# Nanobody replacements against a FUR family regulator

The target was a FUR family transcriptional regulator from Leucobacter.

Target sequence: MAEGYGVPARRIREAGLRVTAARVRVWEALHATPHSSVSELALCLGASGPQASLQTLHNAVNDLTRAGLLRRVELPGSAVARYETRVGDAHHHLQCTRCGHVVDVDCAHVTGACLDGDIAGLGVVSSVEVVFRGLCAECAEELA

Starting nanobody, numbered sequentially like the target: EVQLVESGGGLVQAGGSLRLSCVASGISLRHRFLAWYRQPPGNERDWVATIKGSTTYYADSVKGRFTVSRDNAKNTLYLQMNSLEPEDTATYYCWDPSDEIWGQGTLVTVSS

In silico complex, binder last:
């Protein structure tokens, strides 16, 4: 990929990382298709450009996540981590129990005293994650 | 448990067509990245085609001849293979990267 790197390249550089084609391609693929695993990224990127090794892709997602450019999404019952470019907000996720589809749930739809991060002197909360488990809209319609 | 089972392979003459099926159990194939790979005799597995949602991708060697599709109601992934050539002879596998599961494969032999 020889095209200019634009916004992802600037974000990567500002995060203190060297800009590489692998890092740019991984960020762009996750931006277009959020909640992808590394195996899904390998399949998507291999279909449309030079093949990167799984190790290179793992390294890229790890580096980008550590730099705050990706959010790692770990879902109950799954050994396969997923990634997204939507960072810096308090959104949560729905995991479809039928097809595995992962849907963003905006913080405004998640309310309750337990979610305010006040744990009564037990410590300092840096993040709260909620995972809804159920059916995505499409699977719900199919079973209806 | 999640399983993928391919079928539809067989012997076909060059220029002919076959449709392969990959039936899933234990999960719905809806929304998943799914792929077909093939392994020619004595060689490594090669990527053939990918489907994600309604978007499809193909290896250069099969573009215009093969079509991947999905029937969510039957929980089945298909590979329609047209204008078959002897170099298409291989065992064909479906692949689910979400659970990292391969099917058992189905053999396609294209005779000249």

All structures and binding effects here came from modelling, and none was measured.

## 1. Positions 28, 33 and 97

We began with three nanobody replacements: S to W at position 28, F to H at position 33, and P to E at position 97. S28 had touched target R98 and C99, F33 target E40 and C44, and P97 target S39, E40 and L43.

Computed binding fell sharply, and the model found no reliable placement. Glutamate may have repelled target E40, but the three effects could not be separated. The starting nanobody remained the working design.

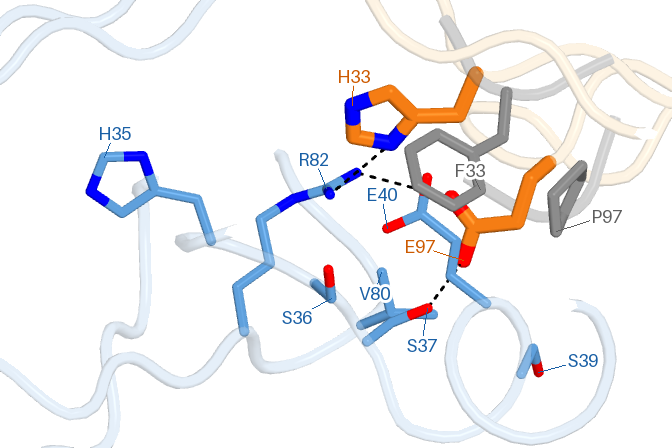
P to E at position 97 and F to H at position 33 near target S39 and E40, with old side chains gray, new ones orange and target residues blue. Throughout, dashed lines are the polar contacts of just the one model drawn; only those that persist from model to model count as bonds in the text.

## 2. Position 32

Next came R to L at position 32, in CDR1, where arginine had hydrogen-bonded to the backbone of target C99.

This was expected to be a weaker binder and was dropped. Its placement was uncertain, though leucine's side chain could not have made that bond.

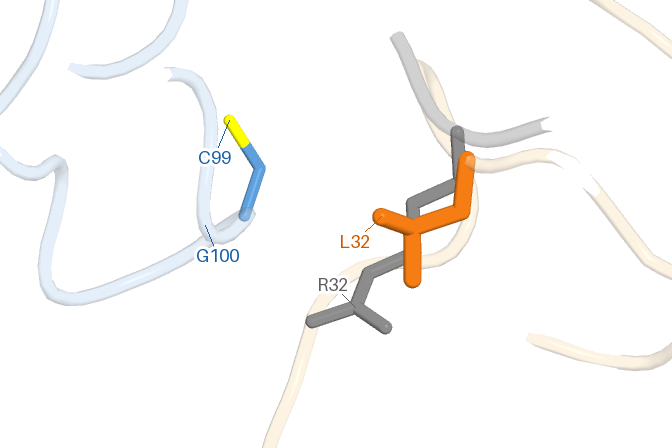
R to L at position 32, with target C99 and G100.

## 3. Position 98

In CDR3, serine had hydrogen-bonded to target E40. The replacement was S to F at position 98.

Computed binding went down, so serine stayed. No clear arrangement emerged, but the ring presumably left the carboxylate without its partner.

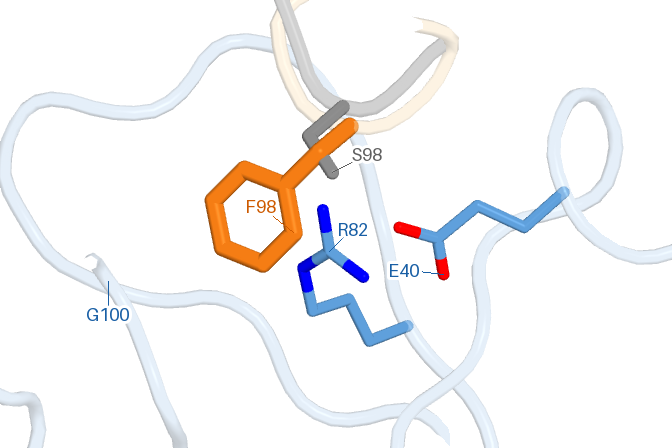
S to F at position 98, with target E40, R82 and G100.

## 4. Position 98

The same bond to target E40 was at stake with S to I at position 98.

By the model, this design was far less likely to bind, and it too was discarded without a dependable structure. A second greasy side chain had failed, suggesting that the site needed polarity.

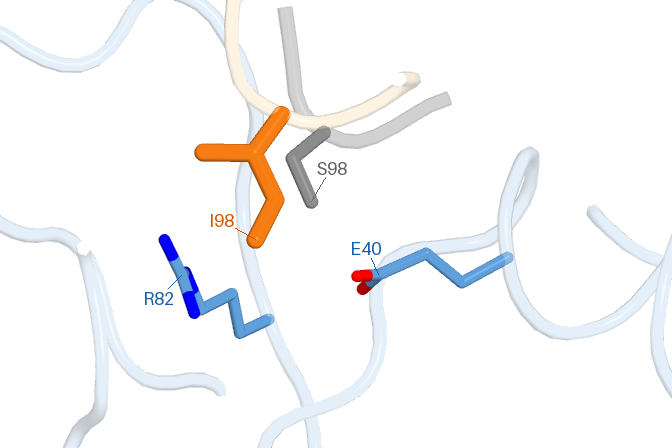
S to I at position 98, with target E40 and R82.

## 5. Position 97

One residue back, proline had rested against target S39, E40 and L43. Here we had P to L at position 97.

The replacement was predicted to destabilize the complex severely, and proline stayed. The binding geometry was unresolved; perhaps proline's ring had held CDR3 in shape.

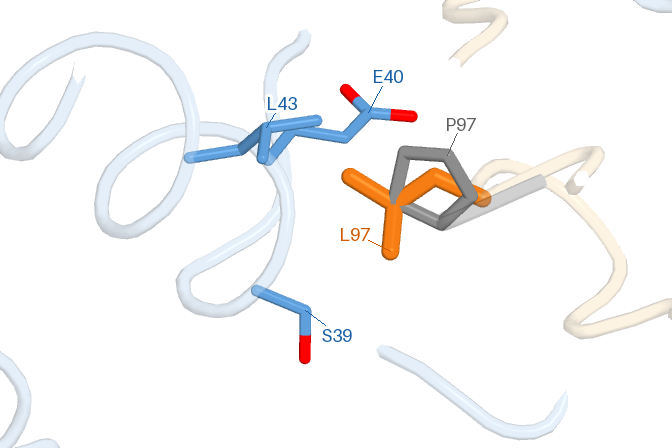
P to L at position 97, with target S39, E40 and L43.

## 6. Position 98

We returned to the serine bonded to target E40, with S to R at position 98.

Computed binding went up, and this became the working design. Arginine formed a salt bridge with target E40 and a hydrogen bond to the backbone of target G100. Its reach and polar tip apparently outweighed the like charge of nearby target R82 and the loss of packing between nanobody R30 and target E142.

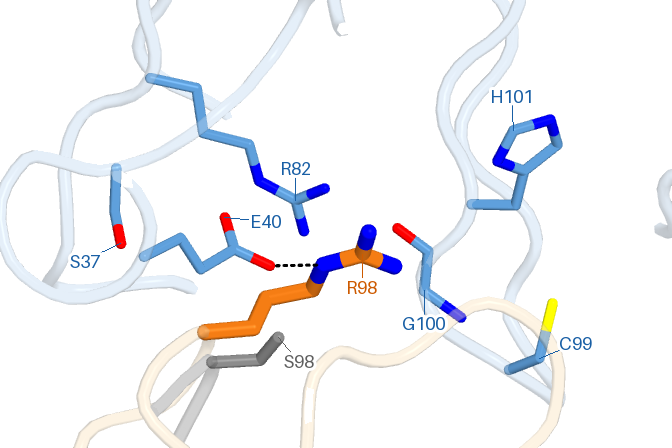
S to R at position 98, with target E40, R82 and G100.

## 7. Position 33

The CDR1 phenylalanine now lay against target T33 and E40. The replacement was F to Y at position 33.

Predicted binding hardly moved, so the working design stood. Tyrosine kept those contacts and reached target C44, without evident benefit.

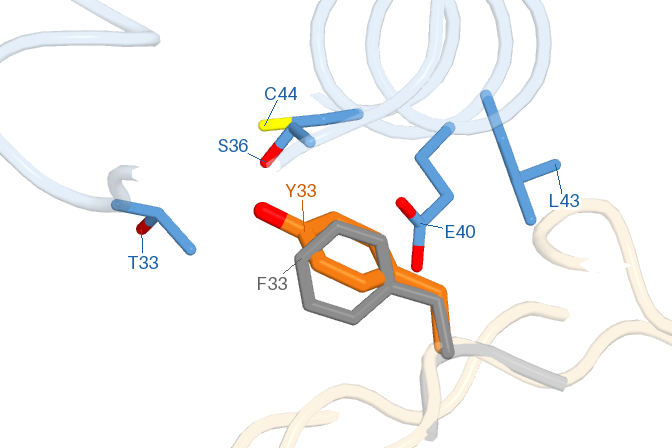
F to Y at position 33, with target T33, E40 and C44.

## 8. Position 32

With R to T at position 32, we revisited the arginine bonded to the backbone of target C99.

The model expected a weaker binder, and arginine stayed. Threonine only grazed C99, while nanobody F33 shifted from target T33 to C44. As with leucine, losing the hydrogen bond was the likely cost.

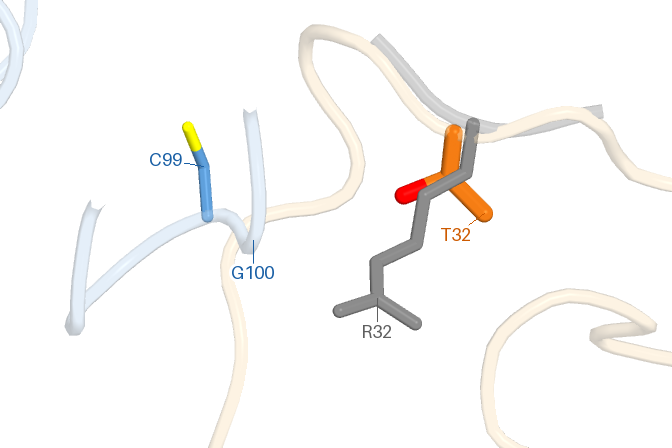
R to T at position 32, with target C99 and G100.

## 9. Position 99

Then came D to F at position 99, a CDR3 residue that had just brushed target V80.

Computed binding plunged, with no trustworthy complex to inspect, and aspartate was retained. So faint a contact did not explain the loss.

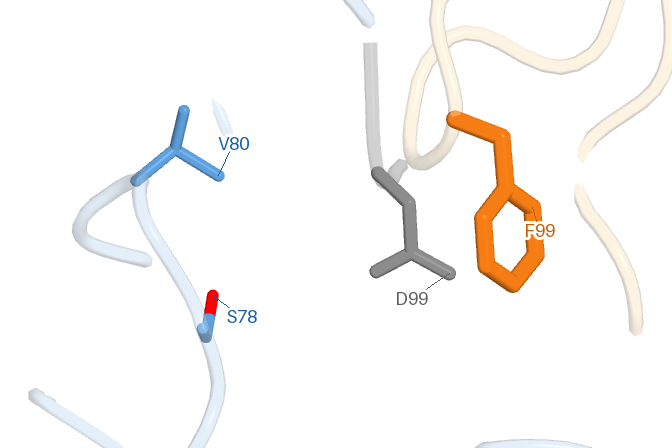
D to F at position 99, with target S78 and V80.

## 10. Position 100

The neighboring glutamate had hydrogen-bonded to target S39 and touched V80. E to K at position 100 reversed its charge.

This design was much less likely to bind, by the model, and was set aside. It could not be placed reliably. Lysine could not accept a hydrogen bond as glutamate did, which may have mattered.

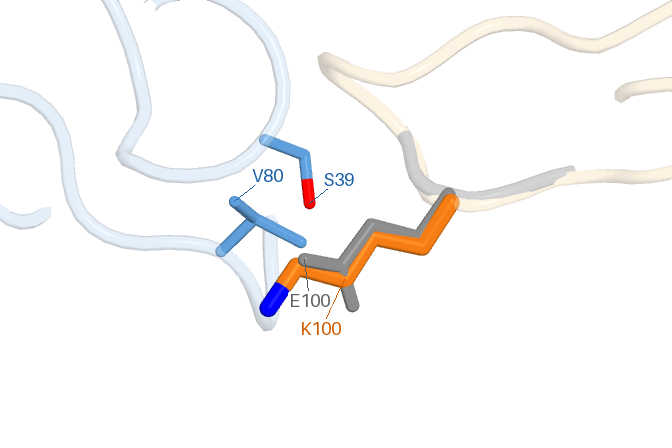
E to K at position 100, overlaid on the earlier design's pose, with target S39 and V80.

## 11. Positions 28, 32 and 95

This design combined S to Y at position 28, R to T at position 32, and W to F at position 95. S28 had touched target R98 and C99, with a backbone hydrogen bond to R98. R32 had bonded to target C99, and CDR3's W95 had skimmed target S39 and L43.

Together they were predicted to stabilize the complex, giving a new working design. Y28 preserved serine's contacts, T32 lost arginine's bond, and F95 settled against target S39. Nanobody D99 gained a hydrogen bond to target S78 and a salt bridge with target R82. Since threonine alone had hurt, one or both of its companions probably compensated.

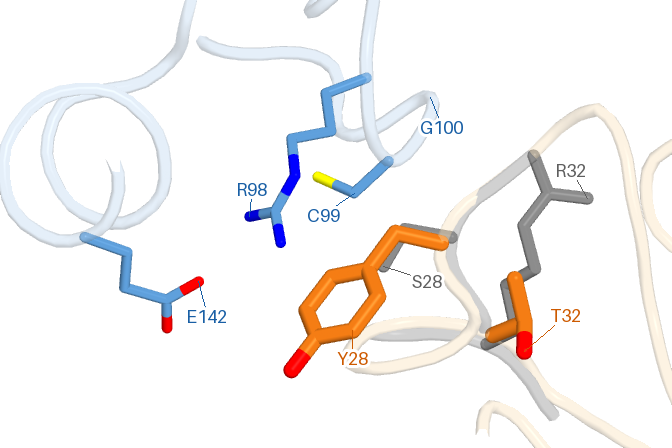
S to Y at position 28 and R to T at position 32, with target R98, C99 and G100.

## 12. Position 52

In CDR2, lysine had hydrogen-bonded to target T33. The replacement was K to L at position 52.

Computed binding was essentially unchanged, and lysine stayed. Leucine made no lasting target contact, so the bond seemed dispensable.

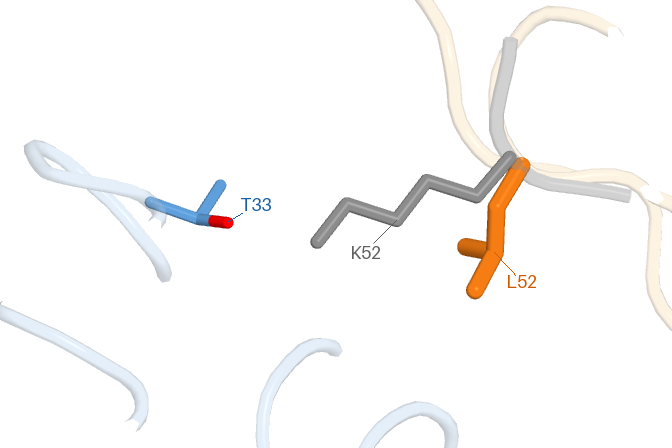
K to L at position 52, with target T33.

## 13. Position 50

Also in CDR2 came T to V at position 50, where threonine had lightly touched target L43.

Computed binding declined, and valine was not kept. It did sit more snugly against L43, so the contacts left the loss unexplained.

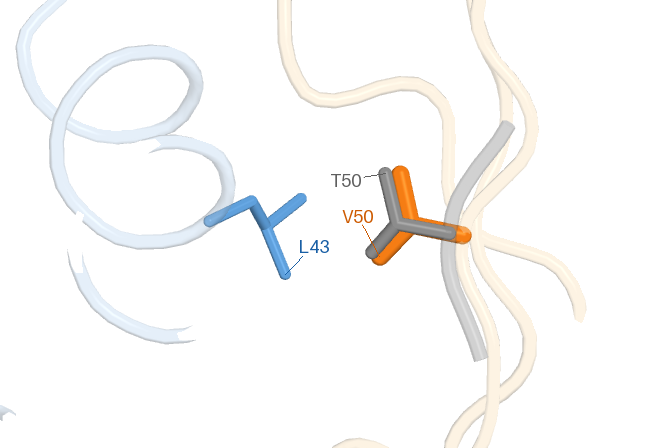
T to V at position 50, with target L43.

## 14. Positions 30, 95 and 98

Here the replacements were R to S at position 30, F to Y at position 95, and R to L at position 98. R30 had formed salt bridges with target E138 and E142, and F95 had touched target S39. Nanobody R98 had contacted target E40 and R82 and bonded to the backbone of target C99 and G100.

A far weaker binder was expected, and none of these was kept. S30 and Y95 made only glancing contacts. L98 touched target E40, V80 and R82 without hydrogen bonding, and nanobody D99 lost its polar partners. The missing polar interactions plausibly hurt, though no single replacement could be blamed.

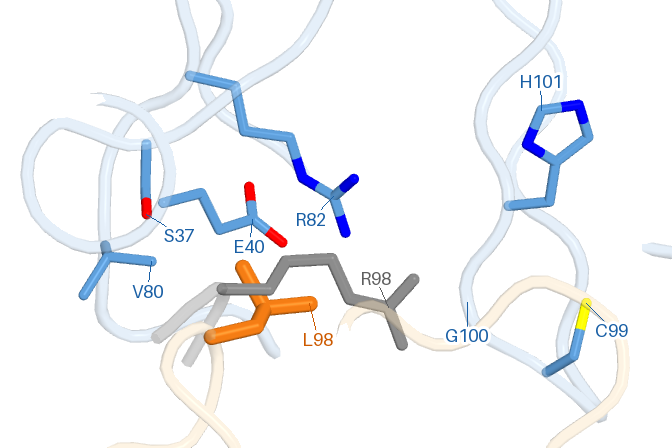
R to L at position 98, with target E40, V80, R82, C99 and G100.

## 15. Position 28

Y to S at position 28 restored the original residue where tyrosine had lain against target R98 and C99.

The reversal was predicted to destabilize the complex, so tyrosine stayed. Serine kept the same partners, but nanobody R30 lost its salt bridge with target E138, and nanobody H31 moved from target H101 to E138. Tyrosine thus contributed in its own right, perhaps by positioning CDR1.

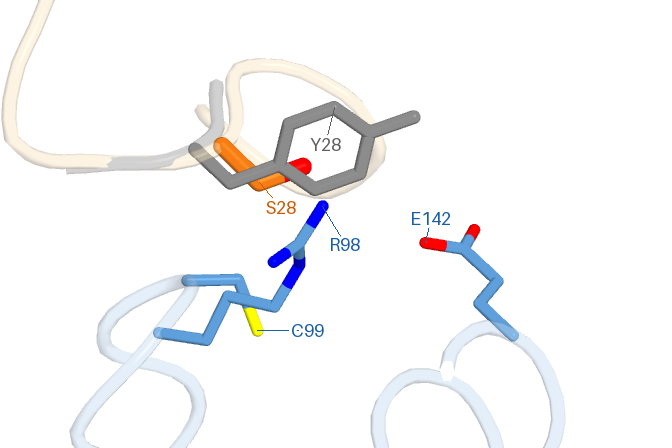
Y to S at position 28, with target R98, C99 and E142.

## 16. Position 33

We came back to F to Y at position 33, with phenylalanine now touching target E40 and C44.

This time computed binding rose, and tyrosine joined the working design. The ring kept its partners, while nanobody T32 gained a hydrogen bond to target E40 and nanobody D99 lost its bond to target S78. The benefit may have depended on T32, which was absent in design 7.

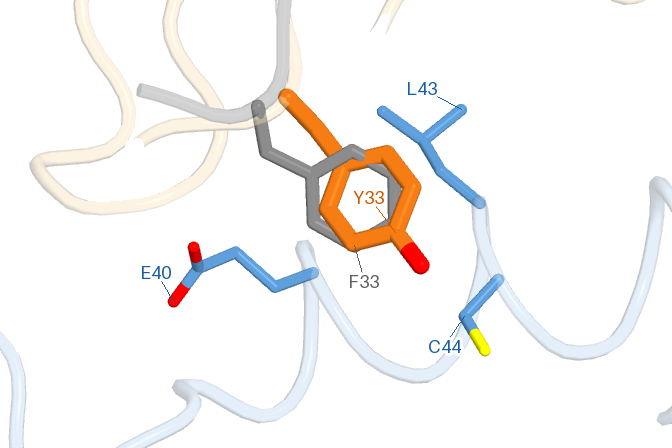
F to Y at position 33, with target E40, L43 and C44.

## 17. Position 100

E to K at position 100 was repeated in this background, where glutamate still bonded to target S39 and touched V80.

Computed binding again dropped steeply, and glutamate stayed. The complex was again poorly defined, consistent with a need for an acceptor or negative charge here.

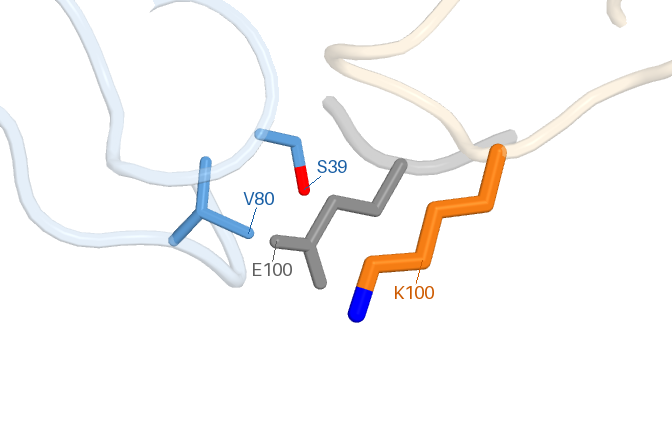
E to K at position 100, with target S39 and V80.

## What the predictions favored

Design 16 was the best overall, carrying Y28, T32, Y33, F95 and R98. It had a confidently modelled interface and was expected to be a far stronger binder than the start.

Final sequence: EVQLVESGGGLVQAGGSLRLSCVASGIYLRHTYLAWYRQPPGNERDWVATIKGSTTYYADSVKGRFTVSRDNAKNTLYLQMNSLEPEDTATYYCFDPRDEIWGQGTLVTVSS

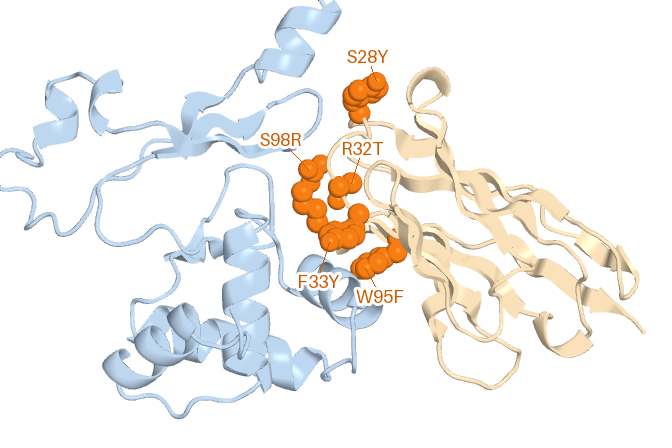
The final complex, with the target pale blue, the nanobody pale orange and side chains differing from the start as orange spheres.

Around target S39, E40 and L43, the predictions favored a CDR3 with proline at 97, a long hydrogen-bond donor such as arginine at 98, and acidic residues at 99 and 100. In CDR1, they favored tyrosine at 28 against target R98 and C99, and tyrosine at 33 against target E40 and C44 when accompanied by T32. Nanobody R30 and H31 supplied polar partners for target E142 and E138, though neither was tested alone.

The predictions argued against hydrophobic side chains at 98, leucine at 97, phenylalanine at 99, lysine at 100, valine at 50, and removing R32 without compensating replacements.